An antibody Fv against an arachnid CDGSH protein

A lone phenylalanine, set in a loop between a threonine and a proline, marks this site on an arachnid iron-binding zinc finger CDGSH type domain-containing protein. All structures and binding effects here are computed predictions, not experimental findings.

Target: MPGNQEIYLNYLPWATTAIAVGYAIYMTLKTSSEEKKNDKINTKIDLQNSKVVTTCDIEDVGTKSVYCRCWKSSTFPKCDGSHNKHNEETGDNVGPLIIQKK

Starting Fv: VH: EVQLQQSGPGLVKPSQTLSLTCAISGDSITSSPSLFNWIRQSPSRGLEWLGRTAVSDYKTNDYAVSVKSRITINPDTSKNQFSLQLNSVTPEDTAVYYCARIFFIDDDDDDITRSIVWGQGTMVTVSS VL: QAVVTQPASVSGSPGQSITISCTGTSSDVGYLSYVSWYQQHPGKAPKLIIYEVSKRPSGISYRFSGSKSGNTASLTISGLQAEDEANYYCSSYLDGMSFGGGTKVTVL

Predicted structure:
């Protein structure tokens, strides 16, 4: 016999669904808000230029050259190990570009 | 062996510009990725980093906030040297001034390590 | 802003081990991964004795060792000798170089 208790049980799945949907919407909005933080990859090098392009002659590479891929090197375009600090701070896995002659 | 040899006046009057030069021997200023630093030391402040530059097509100067408005560090690749200019000095700028070159070296473990070479030091007194 | 702090002095007897601490004090802390240690005798330029926390340059005695735990880097001098009497500075490479105030080591 569907008394008041059966009515509540019929609404329970709907109520839990509404809570789950509400939480999903909340998490989606929160995640989207966090992704709007500063997404710049280059925060340091030649910021007055509309585009930073580095040209290196193959002759200047020598036997081995190690180039920055983190945009934070103080000897840019050459690597100074700044990617290690970047990785420690952010949980990233950036490494340099190594060009060498065999 | 890489050596840094400093030169410049030991006495500077207040409000004038302190100018020092650091000459590099045994290596080229451009031979490896390097940062060229100026550091000073006084009894009251200990060791104090003033700033650095690199030889690069990009703007690479970094200056300590305490002197940023008064300091310039320039490389001179033709003379294999780098320089310090500190404007508008006061007696508070009296110190031993050191130049230092930090090298970034690829080691056997495919990692970047650091080495440093210091100049001999120049005592600079700012006094009337 | 990153600041590193050292004790003003440490003393020990010949043959003993001493430890000098270097502690970060800024909200940007965690940056002691690139701590270097310098030894300076009076009238001389500083000499690098430890870099990257624990690495020893060529020609530096095994008696010098470095370590890090949390927000504190440590320099340990074992087998203390009279020539170890000097000032010792730690430095951190956060937004330039930052030096500690220095620690005077006295050999009793």
């Amino acid at each position: 016999m569907p008394g008041n208790q059966e009515i509540y049980l019929n609404y329970l799945p709907w109520a839990t669904t509404a809570i789950a949907v509400g939480y999903a919407i909340y998490m989606t909005l929160k995640t989207s808000s966090e992704e709007k933080k500063n997404d710049k990859i280059n925060t340091k090098i030649d910021l007055q230029n509309s585009k930073v392009v580095t040209t290196c002659d193959i002759e200047d590479v020598g036997t081995k050259s190690v180039y920055c891929r983190c945009w934070k090197s103080s000897t840019f375009p050459k690597c100074d190990g700044s990617h290690n600090k970047h990785n420690e701070e952010t949980g990233d896995n950036v490494g340099p570009l190594i060009i060498q002659k065999k | 062996e890489v050596q840094l040899q400093q030169s410049g006046p030991g006495l500077v009057k207040p409000s004038q510009t302190l100018s020092l030069t650091c000459a590099i021997s045994g290596d080229s200023i451009t031979s490896s990725p390097s940062l060229f630093n100026w550091i000073r030391q006084s009894p009251s402040r200990g060791l104090e980093w003033l700033g650095r530059t690199a030889v690069s097509d990009y703007k690479t100067n970094d200056y300590a906030v305490s002197v940023k408005s008064r300091i310039t560090i320039n490389p001179d690749t033709s003379k294999n040297q780098f320089s310090l200019q500190l404007n508008s000095v006061t007696p508070e700028d009296t110190a031993v001034y050191y130049c230092a070159r930090i090298f970034f070296i690829d080691d056997d473990d495919d990692d970047i390590t650091r080495s440093i070479v210091w100049g001999q030091g120049t005592m600079v007194t700012v006094s009337s | 802003q990153a600041v590193v702090t050292q004790p003003a002095s440490v003393s020990g007897s010949p043959g003993q081990s001493i430890t000098i601490s270097c502690t970060g004090t800024s909200s940007d802390v965690g940056y002691l991964s690139y701590v270097s240690w310098y030894q300076q005798h009076p009238g001389k330029a500083p000499k690098l004795i430890i870099y990257e926390v624990s690495k020893r340059p060529s020609g530096i005695s095994y008696r010098f060792s470095g370590s890090k735990s949390g927000n504190t880097a440590s320099l340990t001098i074992s087998g203390l000798q009279a020539e170890d009497e000097a000032n010792y500075y730690c430095s951190s490479y956060l937004d330039g170089m930052s030096f500690g105030g220095g620690t005077k080591v006295t050999v009793l």

Numbering is sequential along each chain. Antibody residues are labelled heavy or light, and unlabelled residues belong to the target. Initially, the heavy chain surrounds the loop bearing F76, while the light chain meets the helix at K85 and E88.

Heavy D110G, in CDR-H3, comes out ahead in the prediction and becomes the parent sequence. The aspartate only grazes K64, and the glycine lies loosely against H83, P96 and I98. Removing a poorly paired charge near nonpolar residues may help, as may a more flexible backbone.

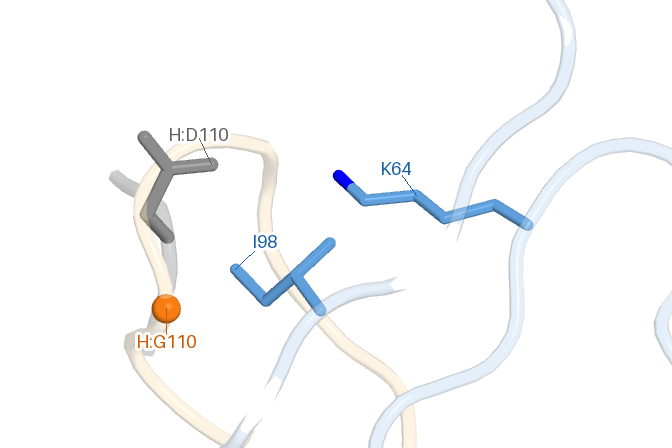
Heavy D110G, with the old residue in gray, the new in orange, and target K64 and I98 in blue. The close-ups each come from a single predicted structure, whose polar contacts are dashed; the description keeps to bonds found in a majority of the models.

Heavy L35T with light L32G and light Y93K makes predicted binding far weaker. The variant cannot be placed reliably, so its contacts are unknown. Of the replaced residues, heavy L35 is the most engaged, resting on S74 and T75, and threonine may be too short for that job.

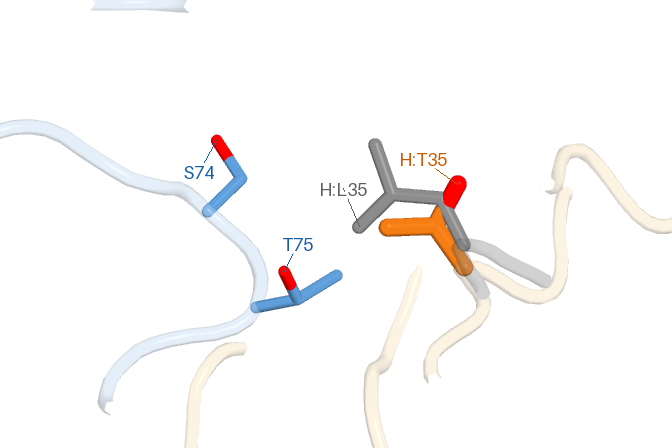
Heavy L35T beside S74 and T75, with the variant laid onto the earlier pose.

A variant with heavy F104L, light G30R and light Y34W is expected to be a weaker binder. The leucine still covers T75 and D80, and the arginine pairs with E89. The tryptophan rests on N84, giving up the tyrosine's contact with K85 and hydrogen bond to the G81 backbone. The whole pose shifts, taking heavy L35 off T75, so the cause is hard to localize.

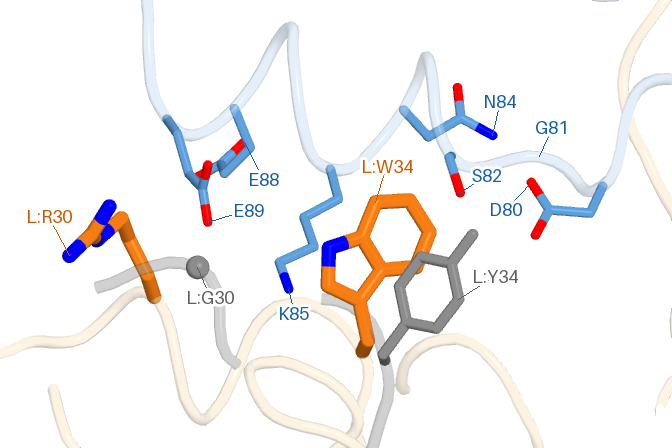
Light Y34W and light G30R near G81, N84, K85 and E89.

Heavy L35F, light S33I and light Y93G together fall far behind in the prediction. No dependable pose emerges. Isoleucine cannot reproduce the serine's hydrogen bond to E88, and phenylalanine might crowd S74 and T75.

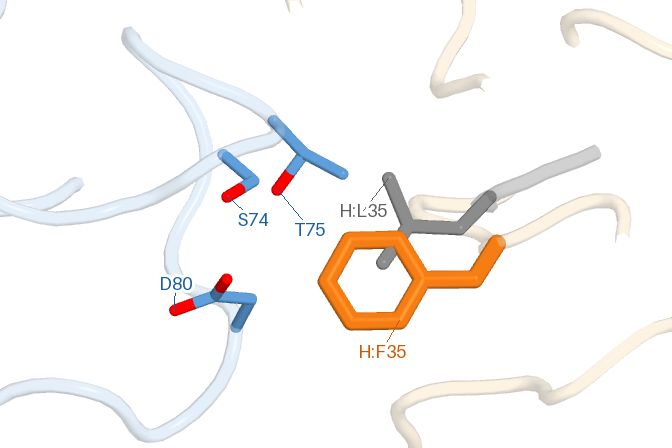
Heavy L35F with S74, T75 and D80.

With heavy S32K, heavy P33A and heavy D106V, predicted binding is stronger, and all three are carried forward. The lysine finds no lasting partner, and the alanine keeps K78 but releases T75. The valine stays on V66 while giving up a salt bridge to K64. A nonpolar side chain may suit this strand, though its contribution is not isolated.

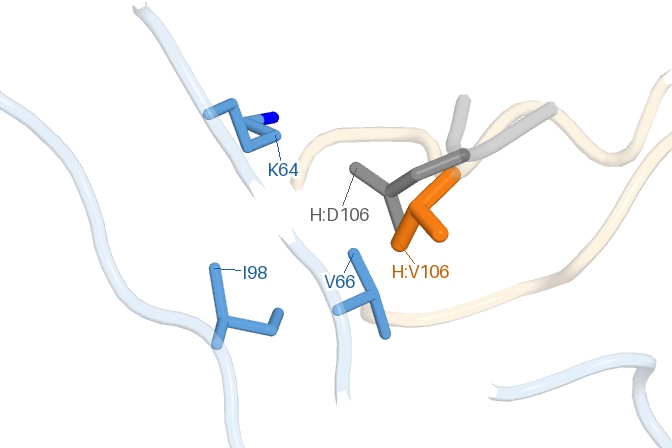
Heavy D106V with K64, V66 and I98.

Heavy S56T, in CDR-H2, is predicted to be damaging. The hydrogen bond to the F76 backbone survives, but nearby heavy Y58 loses its packing against P77. The added methyl group probably disturbs a close fit.

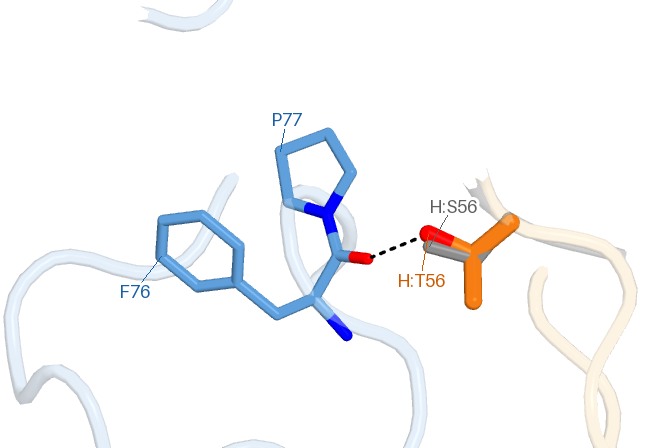
Heavy S56T beside F76 and P77.

Heavy I116V, light Y34F and light Y93E are predicted to be advantageous together and join the parent sequence. Without its hydroxyl, the ring at light 34 loses a hydrogen bond to the K85 backbone but lies against both N84 and K85, while light E52 gains a hydrogen bond to N84. That rearrangement could explain the gain, since the valine has no stable contact and the glutamate only brushes K85, but indirect effects remain possible.

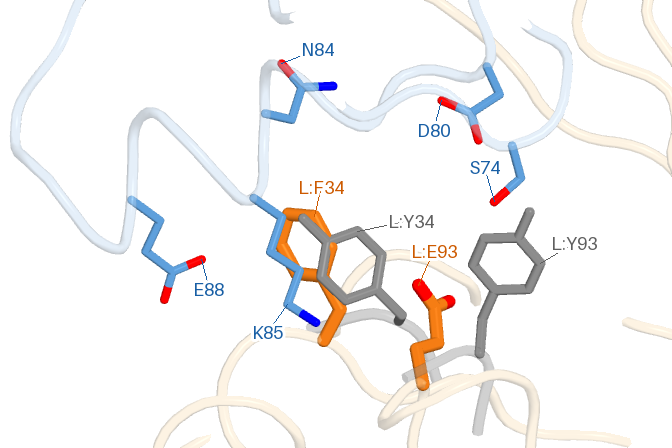
Light Y34F and light Y93E with S74, D80, N84, K85 and E88.

Heavy Y58R gives much weaker predicted binding. The tyrosine nestles among I45, D46, V52, T54, F76 and P77, hydrogen bonding to T54 and the V53 backbone. Arginine forms a salt bridge with D46 and bonds to the F76 backbone, but abandons V52 through T54 and P77, and heavy S56 loses its own bond to F76. A charge pair seems poor compensation for a ring that fills this largely nonpolar patch.

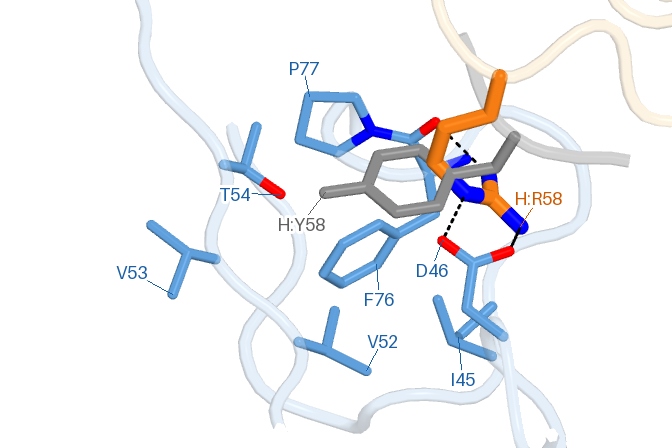
Heavy Y58R among I45, D46, V52, T54, F76 and P77.

Light G30D, in CDR-L1, comes out far behind in the prediction. Glycine only skims E89 and aspartate has no persistent contact, so the contacts do not explain so large a loss. Repulsion from E88 and E89 or strain in the loop could contribute.

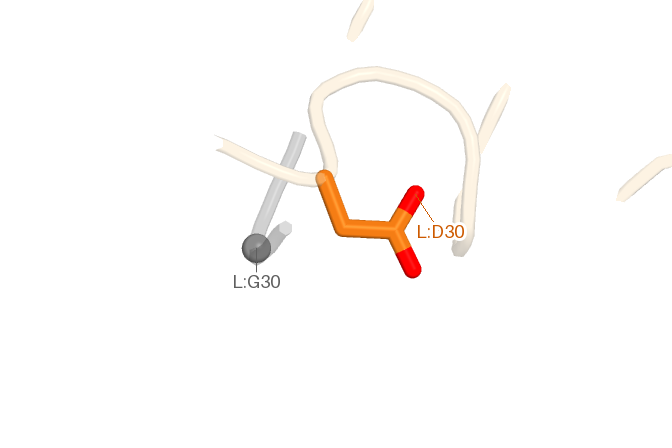
Light G30D, with the old binder laid onto the new pose and no target residue close enough to draw.

Combining heavy R52T, heavy Y58G and light F34I is predicted to be severely damaging. Threonine loses the arginine's hydrogen bond to S74, glycine vacates the patch beside F76, and isoleucine lets go of N84 and K85. Each smaller residue surrenders contacts, and any of these losses could matter.

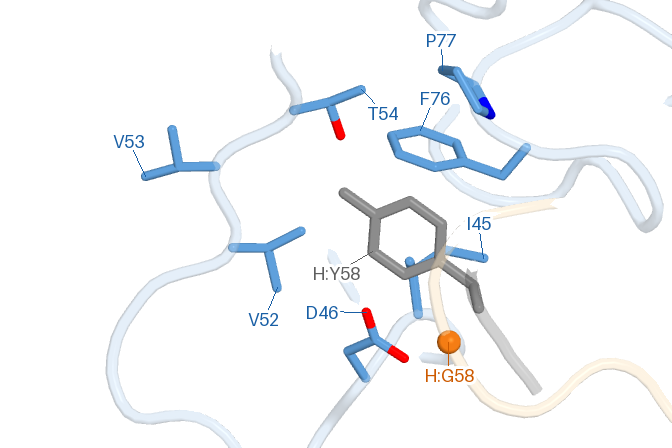
Heavy Y58G among I45, D46, V52, T54, F76 and P77.

Predicted binding is weaker with heavy L35T, light G30R and light F34Y. The arginine forms a salt bridge with E89, and the tyrosine hydrogen bonds to E88 and the K85 backbone. However, threonine hardly reaches S74 and T75, and the bonds from heavy R52 to S74 and light E52 to N84 disappear. The new polar contacts apparently fail to cover those losses.

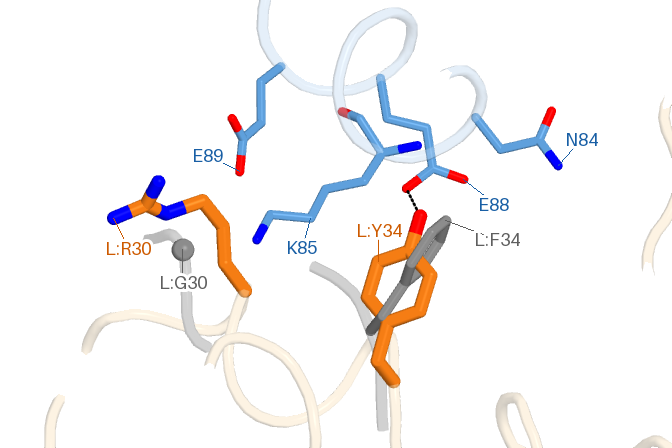
Light F34Y and light G30R with N84, K85, E88 and E89.

Heavy A33P, light S33G and light F34Y are expected to make a much weaker binder. Proline regains T75, but glycine loses the serine's glancing contact with the helix, and tyrosine keeps K85 without N84. Some damage may be indirect, since heavy R52 releases S74 and heavy Y58 loses its bond to V53 and packing against T54.

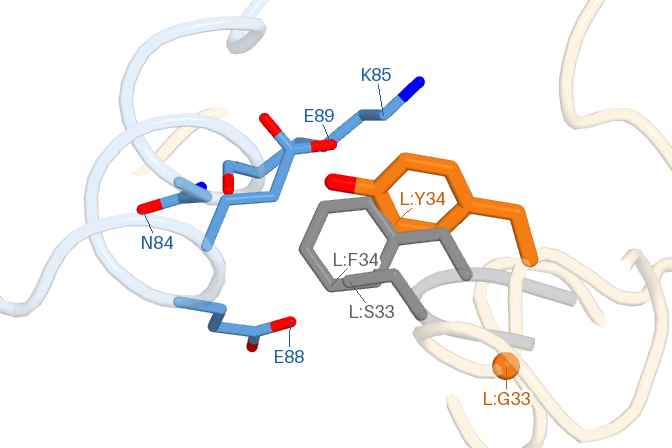
Light F34Y and light S33G with N84, K85, E88 and E89.

The prediction puts heavy S56V, heavy Y58E and heavy V106L far behind the parent sequence. Valine has no hydroxyl to offer the F76 backbone, and glutamate holds none of the tyrosine's partners, perhaps because it is repelled by D46. The leucine keeps V66 and exchanges K64 for I98, but its effect cannot be separated from the CDR-H2 losses.

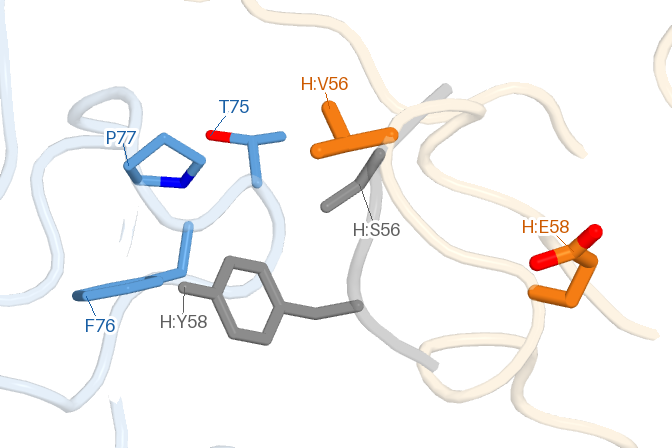
Heavy Y58E and heavy S56V near T75, F76 and P77, with the old binder laid onto the new pose.

Heavy I112L with light S33Y and light F34Y greatly weakens predicted binding. The isoleucine sits against C79 and G81, whereas leucine merely brushes D80 and N84, suggesting that the position of the branch matters. Light Y33 engages E88, but light Y34 lacks the packing against N84, and heavy R52 and light E52 lose their hydrogen bonds.

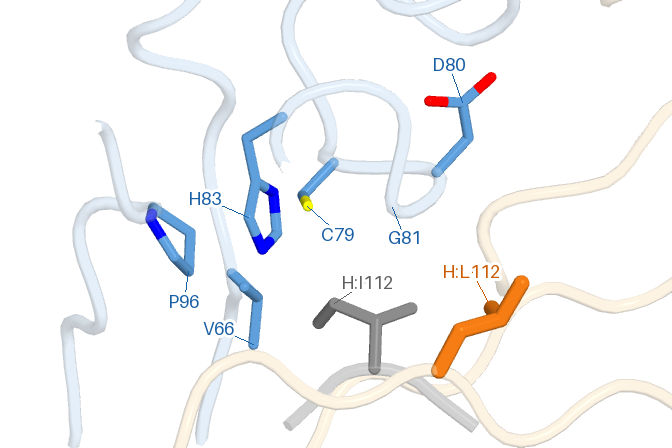
Heavy I112L near C79, D80, G81 and H83.

Heavy I112P alone comes out behind in the prediction. Proline keeps G81 but loses C79, and a new salt bridge from heavy D108 to K64 does not rescue it. Isoleucine's reach seems useful here, although proline may also constrain CDR-H3.

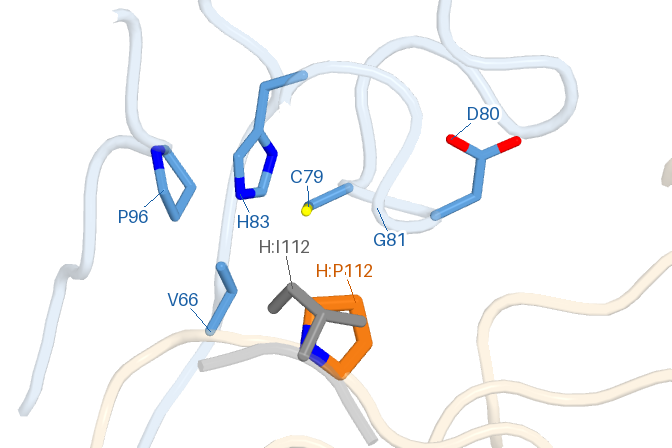
Heavy I112P near C79, D80, G81 and H83.

Heavy T60R, heavy F104W and light F34Q are predicted to be strongly damaging as a set. Tryptophan preserves the packing against T75 and D80 and adds a bond to the D80 backbone. The arginine engages S74 but brings its positive charge near K44, while glutamine leaves N84 and K85. Repulsion and lost helix packing are both plausible causes.

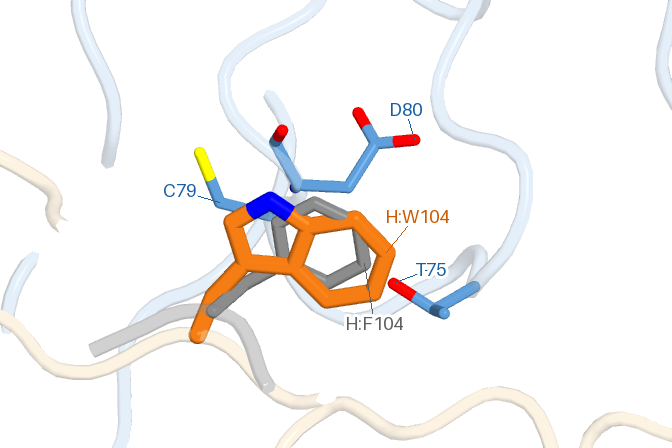
Heavy F104W with T75, C79 and D80.

A variant carrying heavy R52Y, heavy F104Y and light K55N is expected to bind far more weakly. Heavy Y52 still hydrogen bonds to S74, but heavy Y104 keeps only D80, and heavy L35 also slips off T75. The asparagine loses a faint contact with N84, and light E52 loses its bond there. Poorer coverage of T75 and N84 may account for the decline.

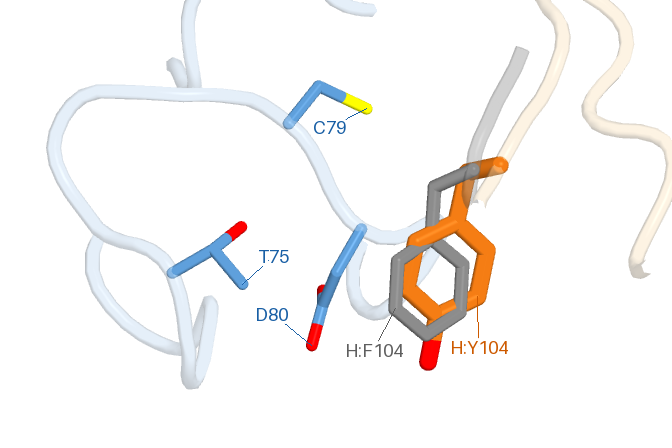
Heavy F104Y with T75, C79 and D80.

With heavy S56T, heavy T60P and light G30R, predicted binding is much weaker. This time the threonine makes no bond to F76, proline loses a slight contact with S74, and arginine only grazes E89. Heavy R52 and heavy Y58 lose their bonds to S74 and V53, respectively, which suggests a distorted CDR-H2.

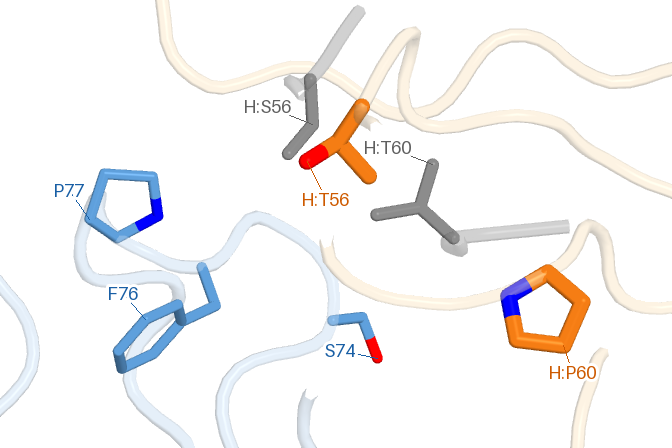
Heavy S56T and heavy T60P with S74, F76 and P77.

The best design carries S32K, P33A, D106V, D110G and I116V in the heavy chain, and Y34F and Y93E in the light chain. It comes out far ahead of the start in the prediction, with a confidently modelled interface.

Final Fv: VH: EVQLQQSGPGLVKPSQTLSLTCAISGDSITSKASLFNWIRQSPSRGLEWLGRTAVSDYKTNDYAVSVKSRITINPDTSKNQFSLQLNSVTPEDTAVYYCARIFFIVDDDGDITRSVVWGQGTMVTVSS VL: QAVVTQPASVSGSPGQSITISCTGTSSDVGYLSFVSWYQQHPGKAPKLIIYEVSKRPSGISYRFSGSKSGNTASLTISGLQAEDEANYYCSSELDGMSFGGGTKVTVL

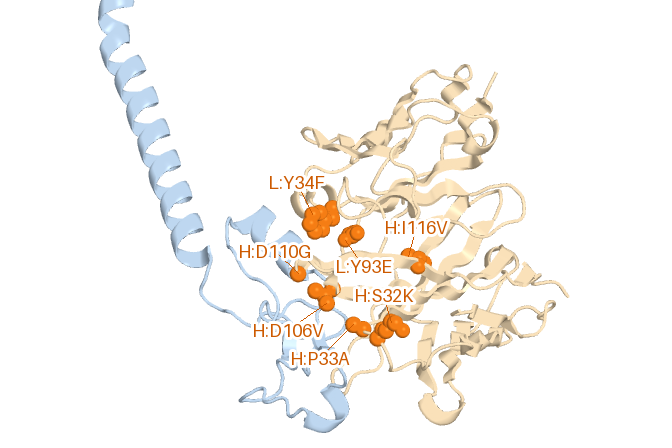
The final complex, with the target pale blue, the binder pale orange, and side chains that differ from the start as orange spheres.

The predictions favor a close fit around the F76 loop. Single substitutions give the clearest support to tyrosine at heavy 58, for packing and hydrogen bonds, a small serine at heavy 56 for the F76 backbone, isoleucine at heavy 112 against C79 and G81, and glycine over aspartate at heavy 110 and light 30.

Combined substitutions more tentatively favor heavy L35 and heavy F104 covering T75, heavy R52 bonding to S74, and a nonpolar heavy V106 on V66. At the helix, they favor phenylalanine at light 34, with light E52 bonding to N84. The predictions argue against crowding CDR-H2, stripping away the aromatic rings, or trading snug packing for an extra salt bridge.